User: The target is a DUF3870 domain-containing protein from Fusobacteriia. Where does my 89-residue minibinder sit on it?

Target: MEKRIVYVSGYGKAHEKSAITKIYGIFALGMTVDAETDEILEVEGSLVLDITKNFLKNLLIGEKITNEKVIIDKINNLYFGASKKAFIVAYKDSLRRYREKIIY

Starting binder: SMQEMAEEAIRLYEEVIRLAKRLGNEELIKEARDQIANLKRAIAQGFSAPFLATFSEGMIDNANDQIKALREEIKKREAENGGKGKKNN

Here is the predicted structure of the unmutated complex.
């Protein structure tokens, strides 16, 4: 019997022009998803200074994980931190793993 | 294990710091220390094991790239400086 509530996670690196001038930002994202509706129920994210748990929850909970354009648009328009690119990549990595059934 | 991945991530970031010190790159040193602190804080706050392993995986991946680049830059500068005199500090 397939699990209805699943956990998926992914990470992203913000790429810079030179590794000797800046640490690439690492953003890890974990989500509990209702596999029947694709609804994001819970989120875990990096605790880097430029994003908070409450902001991350308000951004993603209730959205369908598969609704890529909406979620990327929300990140682009509402998140102004240095980790924005890494956040987007982490979401895309999580979505890919979700579709490939690399889940928990 | 998540613990082994986290320990390796920290060890690699400490090497990044050591190499950054040789280049005098204070911003990179600060950023690397901040990432170590963030991982340690996440472990202490009880994030799930899969999440912590994912974050540690990303740190290991990043650190390996940066160590390679930093070592190449140090080697380049030493070749350009033409045999610095003696070690005195």
């Amino acid at each position: 019997m397939e699990k209805r509530i699943v956990y998926v996670s992914g990470y992203g690196k913000a790429h810079e022009k030179s590794a000797i001038t800046k640490i690439y930002g690492i953003f890890a994202l974990g989500m509990t998803v209702d596999a029947e509706t694709d609804e994001i129920l819970e989120v875990e994210g990096s605790l880097v200074l430029d994003i908070t748990k409450n902001f991350l929850k308000n951004l993603l909970i209730g959205e369908k994980i598969t609704n890529e354009k909406v979620i990327i648009d929300k990140i682009n328009n509402l998140y102004f931190g240095a980790s924005k690119k890494a956040f987007i990549v982490a979401y895309k990595d999580s979505l890919r793993r979700y579709r490939e059934k690399i889940i928990y | 294990s998540m613990q082994e991945m986290a320990e390796e991530a920290i060890r690699l970031y400490e090497e990044v710091i050591r190499l950054a010190k040789r280049l005098g790159n204070e911003e990179l040193i600060k950023e690397a220390r901040d990432q170590i602190a963030n991982l340690k804080r996440a472990i202490a706050q009880g994030f799930s094991a899969p999440f912590l392993a994912t974050f540690s995986e990303g740190m290991i991946d990043n650190a390996n790239d940066q160590i390679k680049a930093l070592r190449e830059e140090i080697k380049k500068r030493e070749a350009e400086n033409g045999g610095k005199g003696k070690k005195n500090n």

Reply: Mainly through helix 3, it lies across target strands bearing Y7, Y11, I26 and A28, and reaches the stretch from A19 to I23. All structures and outcomes here are computed predictions, untested by experiment. Each round is compared with the template, the best design so far.

User: Round 1 is Y13R+L28K+F51H. Y13 in helix 1 touches target I23, L28 in helix 2 touches T21 through I23, and F51 in helix 3 covers A28, L29 and E44 through S46. Does the variant outperform the template?

Reply: No, it is predicted to underperform badly, with no reliable placement. Charged or polar replacements probably suit these packing sites poorly, but their separate effects are unknown.

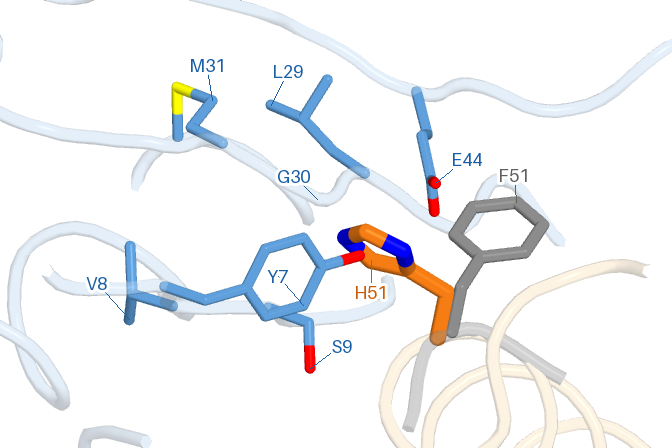
F51H, overlaid on the earlier pose, has the old side chain gray, the new orange, and target residues including Y7, L29 and E44 blue. These views use one predicted model apiece and draw its polar contacts as dashes; the text counts only contacts that most of the models share.

User: How does Y13F+Q35I look? Y13 rests against target I23, while Q35 in helix 2 grazes I23, Y24 and I26.

Reply: Poor; predicted binding deteriorates, and the pose is uncertain. Both mutations remove hydrogen-bonding groups, though the contacts don't establish a cause.

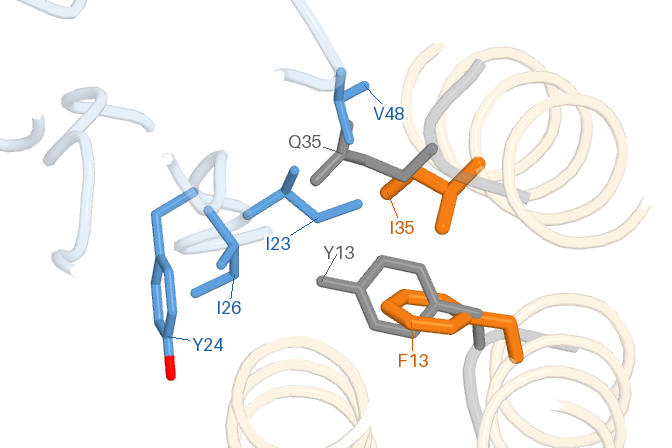
Q35I and Y13F appear with target I23, Y24 and I26.

User: A32 in helix 2 skims target I23, and G58 in helix 3 skims Y11 and I26. Quick check on A32W+G58W: gain, loss, or wash?

Reply: A large predicted loss, leaving no dependable pose. There is probably too little room for tryptophan at one or both sites.

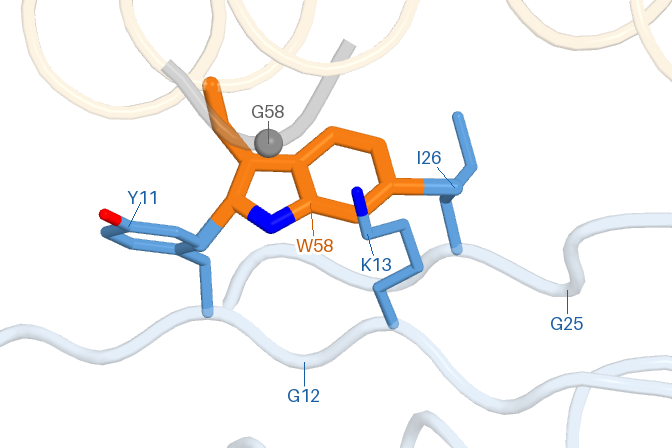
G58W appears beside target Y11, K13 and I26.

User: F51 covers the target patch around A28 and G45, and E73 in helix 3 brushes I20. Does F51V+E73A tighten or loosen the complex?

Reply: It loosens the modelled complex, whose arrangement becomes unclear. Valine probably cannot fill the ring's space, although E73A may contribute.

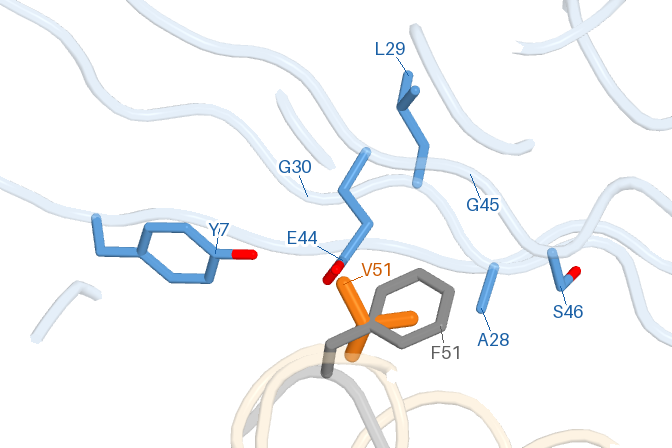
F51V is shown with target A28, L29, E44 and G45.

User: P50 in helix 3 lies against target Y7 and Y104, with E73 just reaching I20. Should P50V+E73D keep, gain or lose binding?

Reply: It is expected to keep it. V50 meets the same tyrosines, and D73 grazes target I20 and T21. Binder S48 loses its hydrogen bond to target E44, while binder D61 adds packing on Y11, so small changes may cancel.

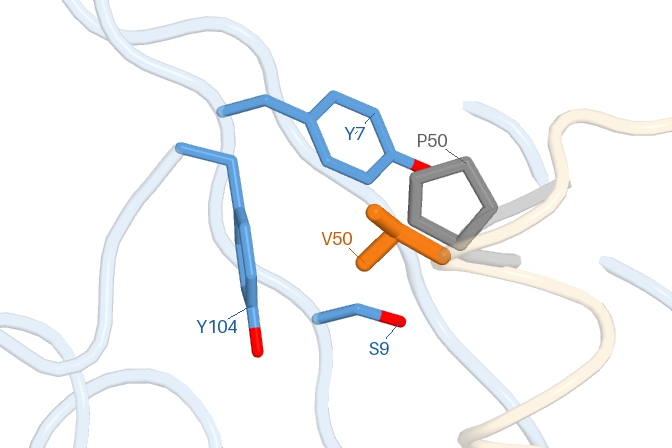
P50V appears with target Y7, S9 and Y104.

User: What's the verdict on M59V+E73F? These helix 3 residues lightly touch target I26 and I20, respectively.

Reply: Neutral. Predicted binding is about unchanged. V59 and F73 now pack against those isoleucines, but the added nonpolar contact brings no evident benefit.

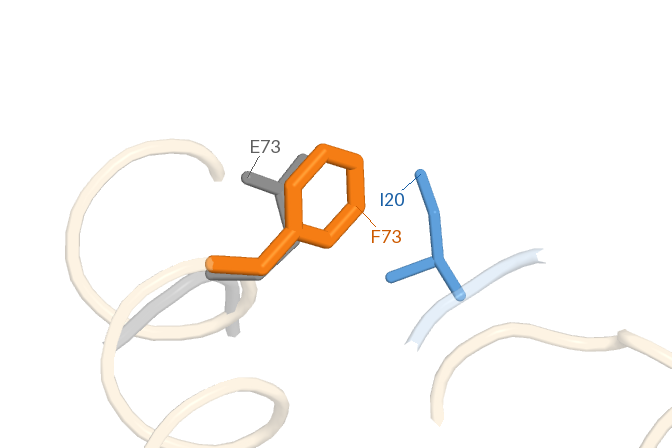
E73F appears beside target I20, with the old binder overlaid on the new pose.

User: Loop residue F47 contacts target E44. In helix 3, F55 covers target I26 and A28, while Q66 touches I23 and hydrogen-bonds to the A19 and K22 backbone. Does F47Y+F55L+Q66Y outperform the template?

Reply: No, they are predicted to perform alike. Y47 and L55 keep the same partners, and Y66 bonds to the target backbone at K22 and Y24. Some packing on target K22 and I23 disappears, but the replacements seem to do comparable jobs.

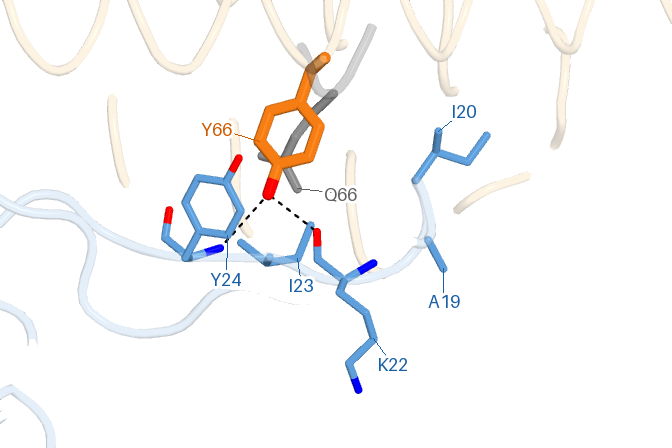
Q66Y is shown with target A19, K22, I23 and Y24.

User: How does A42L+P50V look? A42 in helix 2 has no lasting target contact, and P50 meets target Y7 and Y104.

Reply: Promising: predicted binding improves, making this the template. V50 retains both tyrosines, and L42 makes no consistent target contact, so the contacts don't explain the gain. P50V was neutral alongside E73D, which hints at A42L without isolating it.

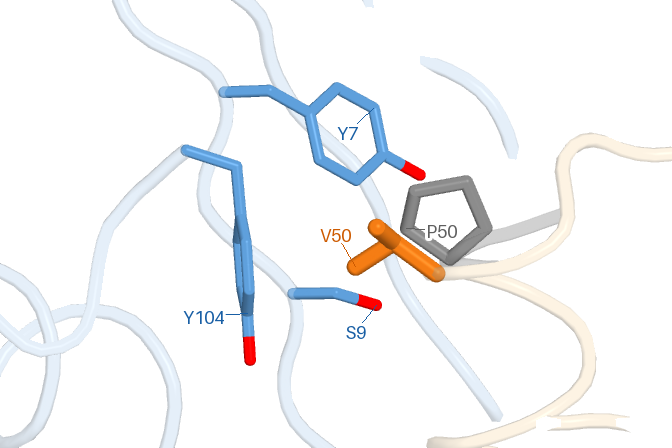
P50V is drawn beside target Y7, S9 and Y104.

User: Loop residue S48 now grazes target Y7 and E44, F51 covers the A28 patch, and L70 in helix 3 rests on I20. Is S48L+F51Q+L70V a gain, loss, or wash?

Reply: A large predicted loss, with no trustworthy pose. Every F51 replacement so far accompanies a decline, suggesting that its nonpolar ring matters, though it never changes alone.

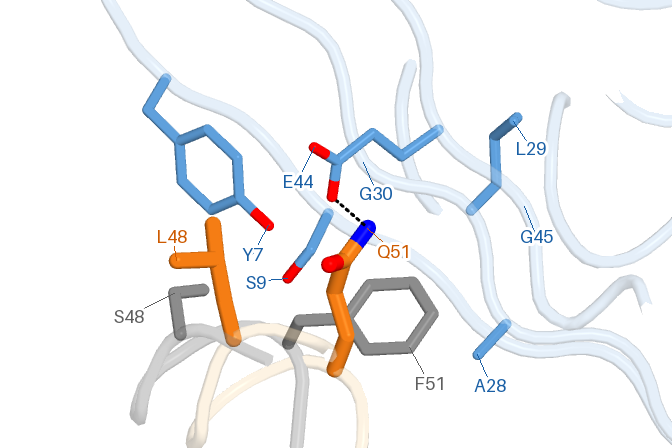
F51Q and S48L appear with target Y7, A28 and E44.

User: Y13 touches target I23, and D65 in helix 3 forms a salt bridge with target K13. Does Y13A+D65N tighten or loosen the complex?

Reply: It loosens the modelled complex and leaves the placement uncertain. Asparagine lacks the charge for that bridge and alanine lacks tyrosine's reach, so either could be responsible.

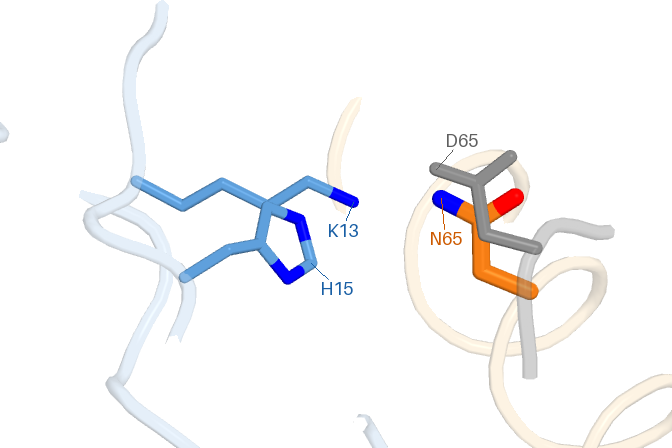
D65N is shown beside target K13 and H15.

User: In helix 3, A69 brushes target A19 and I20, and L70 leans on I20. Should A69E+L70Y keep, gain or lose binding?

Reply: It is expected to gain, and both mutations enter the template. E69 grazes target T21, Y70 stays against I20, and binder D61 regains packing on K13, although some contact with target I23 goes. The ring may cover I20 better, but neither mutation is isolated.

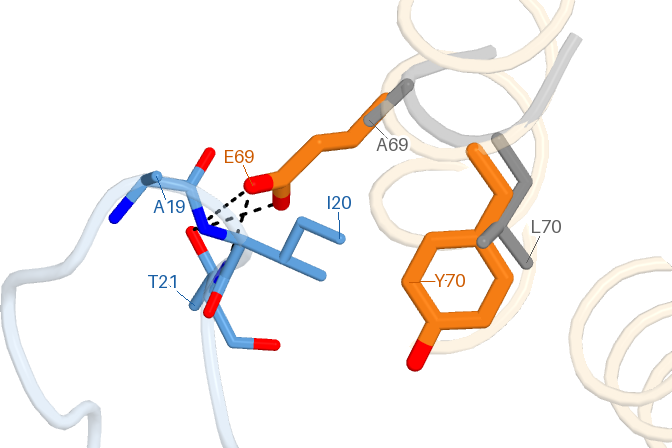
A69E and L70Y appear with target A19, I20 and T21.

User: What's the verdict on Q35Y+E57G? Q35 skims target Y24 through I26, while E57 in helix 3 touches Y11 and forms a salt bridge with R97.

Reply: Unfavourable, with weaker predicted binding. Y35 packs against target I26 and hydrogen-bonds to the Y24 and I26 backbone, but G57 loses both partners. That loss, plus glycine's tendency to destabilize helices, may outweigh the additions.

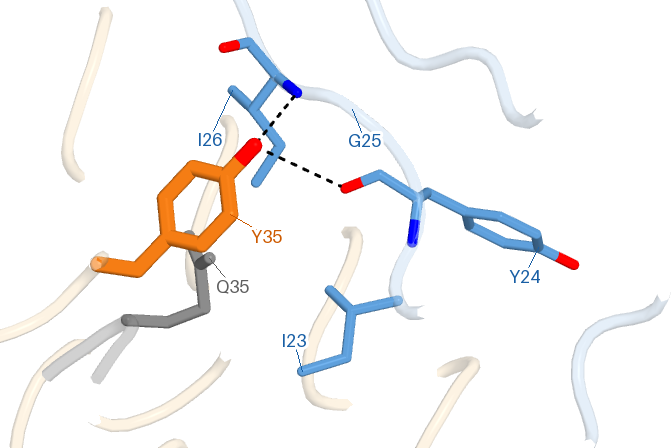
Q35Y is drawn with target Y24, G25 and I26.

User: Loop residue N25 has no stable target contact, E31 in helix 2 meets target I23, and Y70 meets I20. Does N25D+E31H+Y70L outperform the template?

Reply: Yes, by a wide predicted margin, and it becomes the template. D25 packs against target I20 and hydrogen-bonds to the I20 and T21 backbone. H31 keeps target I23 and bonds to the Y24 backbone, while the restored L70 touches T21. Binder L23 and L28 also gain packing, and binder E27 forms a salt bridge with target K17. A better grip on this stretch plausibly explains the combined gain.

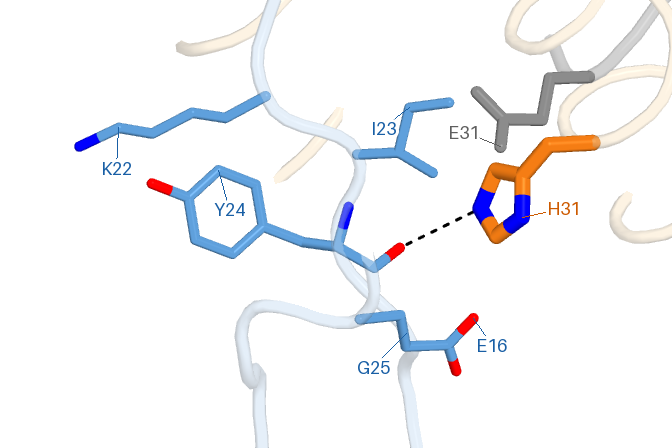
E31H appears with target K22, I23 and Y24.

User: How does E57D+G58A look? E57 lies against target Y11, and G58 scarcely reaches Y11 and I26.

Reply: Unremarkable, with predicted binding about unchanged, so the template stays. D57 retains target Y11, and A58 packs against Y11 and I26. There seems to be room for a methyl group, without clear benefit.

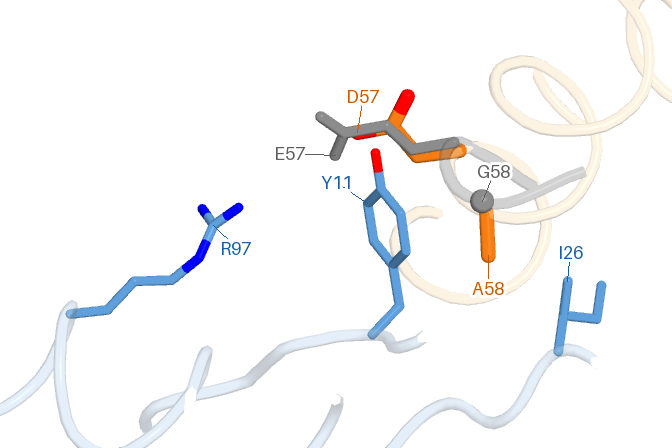
G58A and E57D are shown with target Y11, I26 and R97.

User: Along helix 3, F55 covers target I26, A28 and S46, D61 hydrogen-bonds to Y11, and N62 touches K13 and I26. Is F55R+D61M+N62L a gain, loss, or wash?

Reply: A large predicted loss. R55 keeps only target A28 and M61 loses the hydrogen bond, although L62 adds target Y24. Charge on a largely nonpolar patch and the missing bond are both plausible causes.

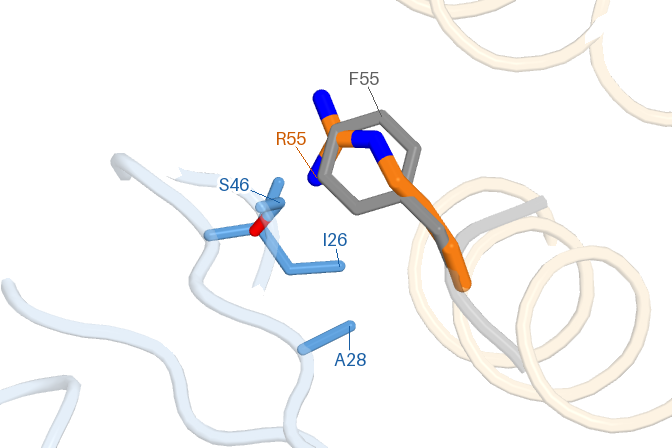
F55R appears beside target I26, A28 and S46.

User: N38 in helix 2 brushes target S46 and V48, and F55 covers I26, A28 and S46. Does N38L+F55L tighten or loosen the complex?

Reply: It tightens the modelled complex and is carried forward. L38 packs against target S46, while L55 keeps A28 and S46 but releases I26. The leucines may fit well together around S46. F55L also appeared in a neutral round, so its own contribution is uncertain.

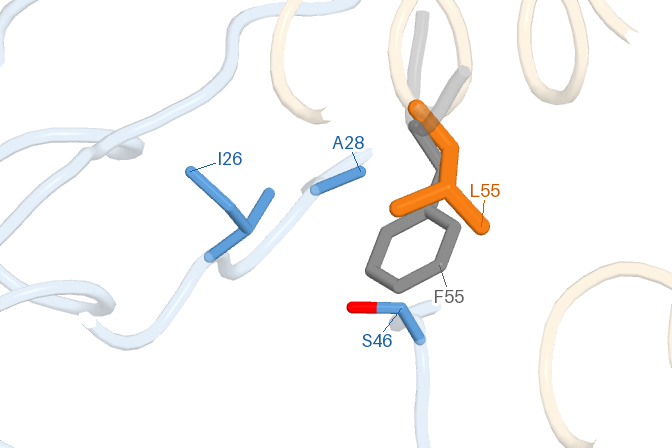
F55L is drawn with target I26, A28 and S46.

User: Which design is best overall, and what does this target want?

Reply: The best carries N25D+E31H+N38L+A42L+P50V+F55L+A69E and is predicted to bind far better than the start.

Its sequence is: SMQEMAEEAIRLYEEVIRLAKRLGDEELIKHARDQIALLKRLIAQGFSAVFLATLSEGMIDNANDQIKELREEIKKREAENGGKGKKNN

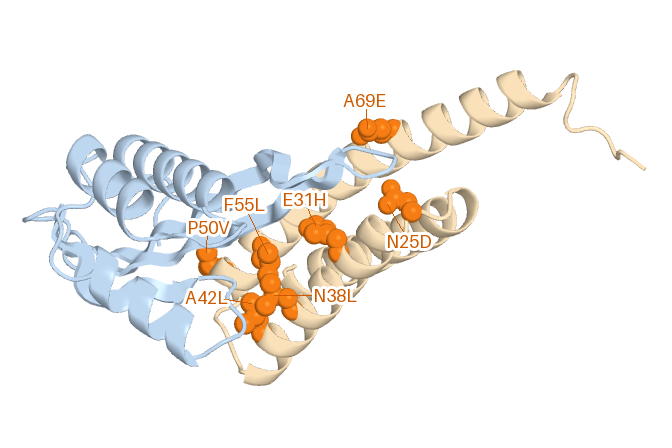
The whole final complex shows the target pale blue, the binder pale orange, and side chains differing from the start as orange spheres.

The predictions favor a nonpolar centre on the binder: F51 over the target's A28 to G30 and E44 to S46, L55 on A28 and S46, L38 and L42 on S46, and V50 against Y7 and Y104.

Around it, they favor polar side chains with matching partners. Binder T54 and D61 hydrogen-bond to target S9 and Y11, and binder E57 and D65 pair with target R97 and K13. Binder D25, Q66 and E69 hold the target backbone from I20 to K22, while binder L28 and H31 cover I23.

Although mutations come in groups, the predictions favor keeping binder position 58 small, and avoiding smaller or polar residues at 51, positive charge at 55, and loss of the acidic side chains at 57, 61 and 65.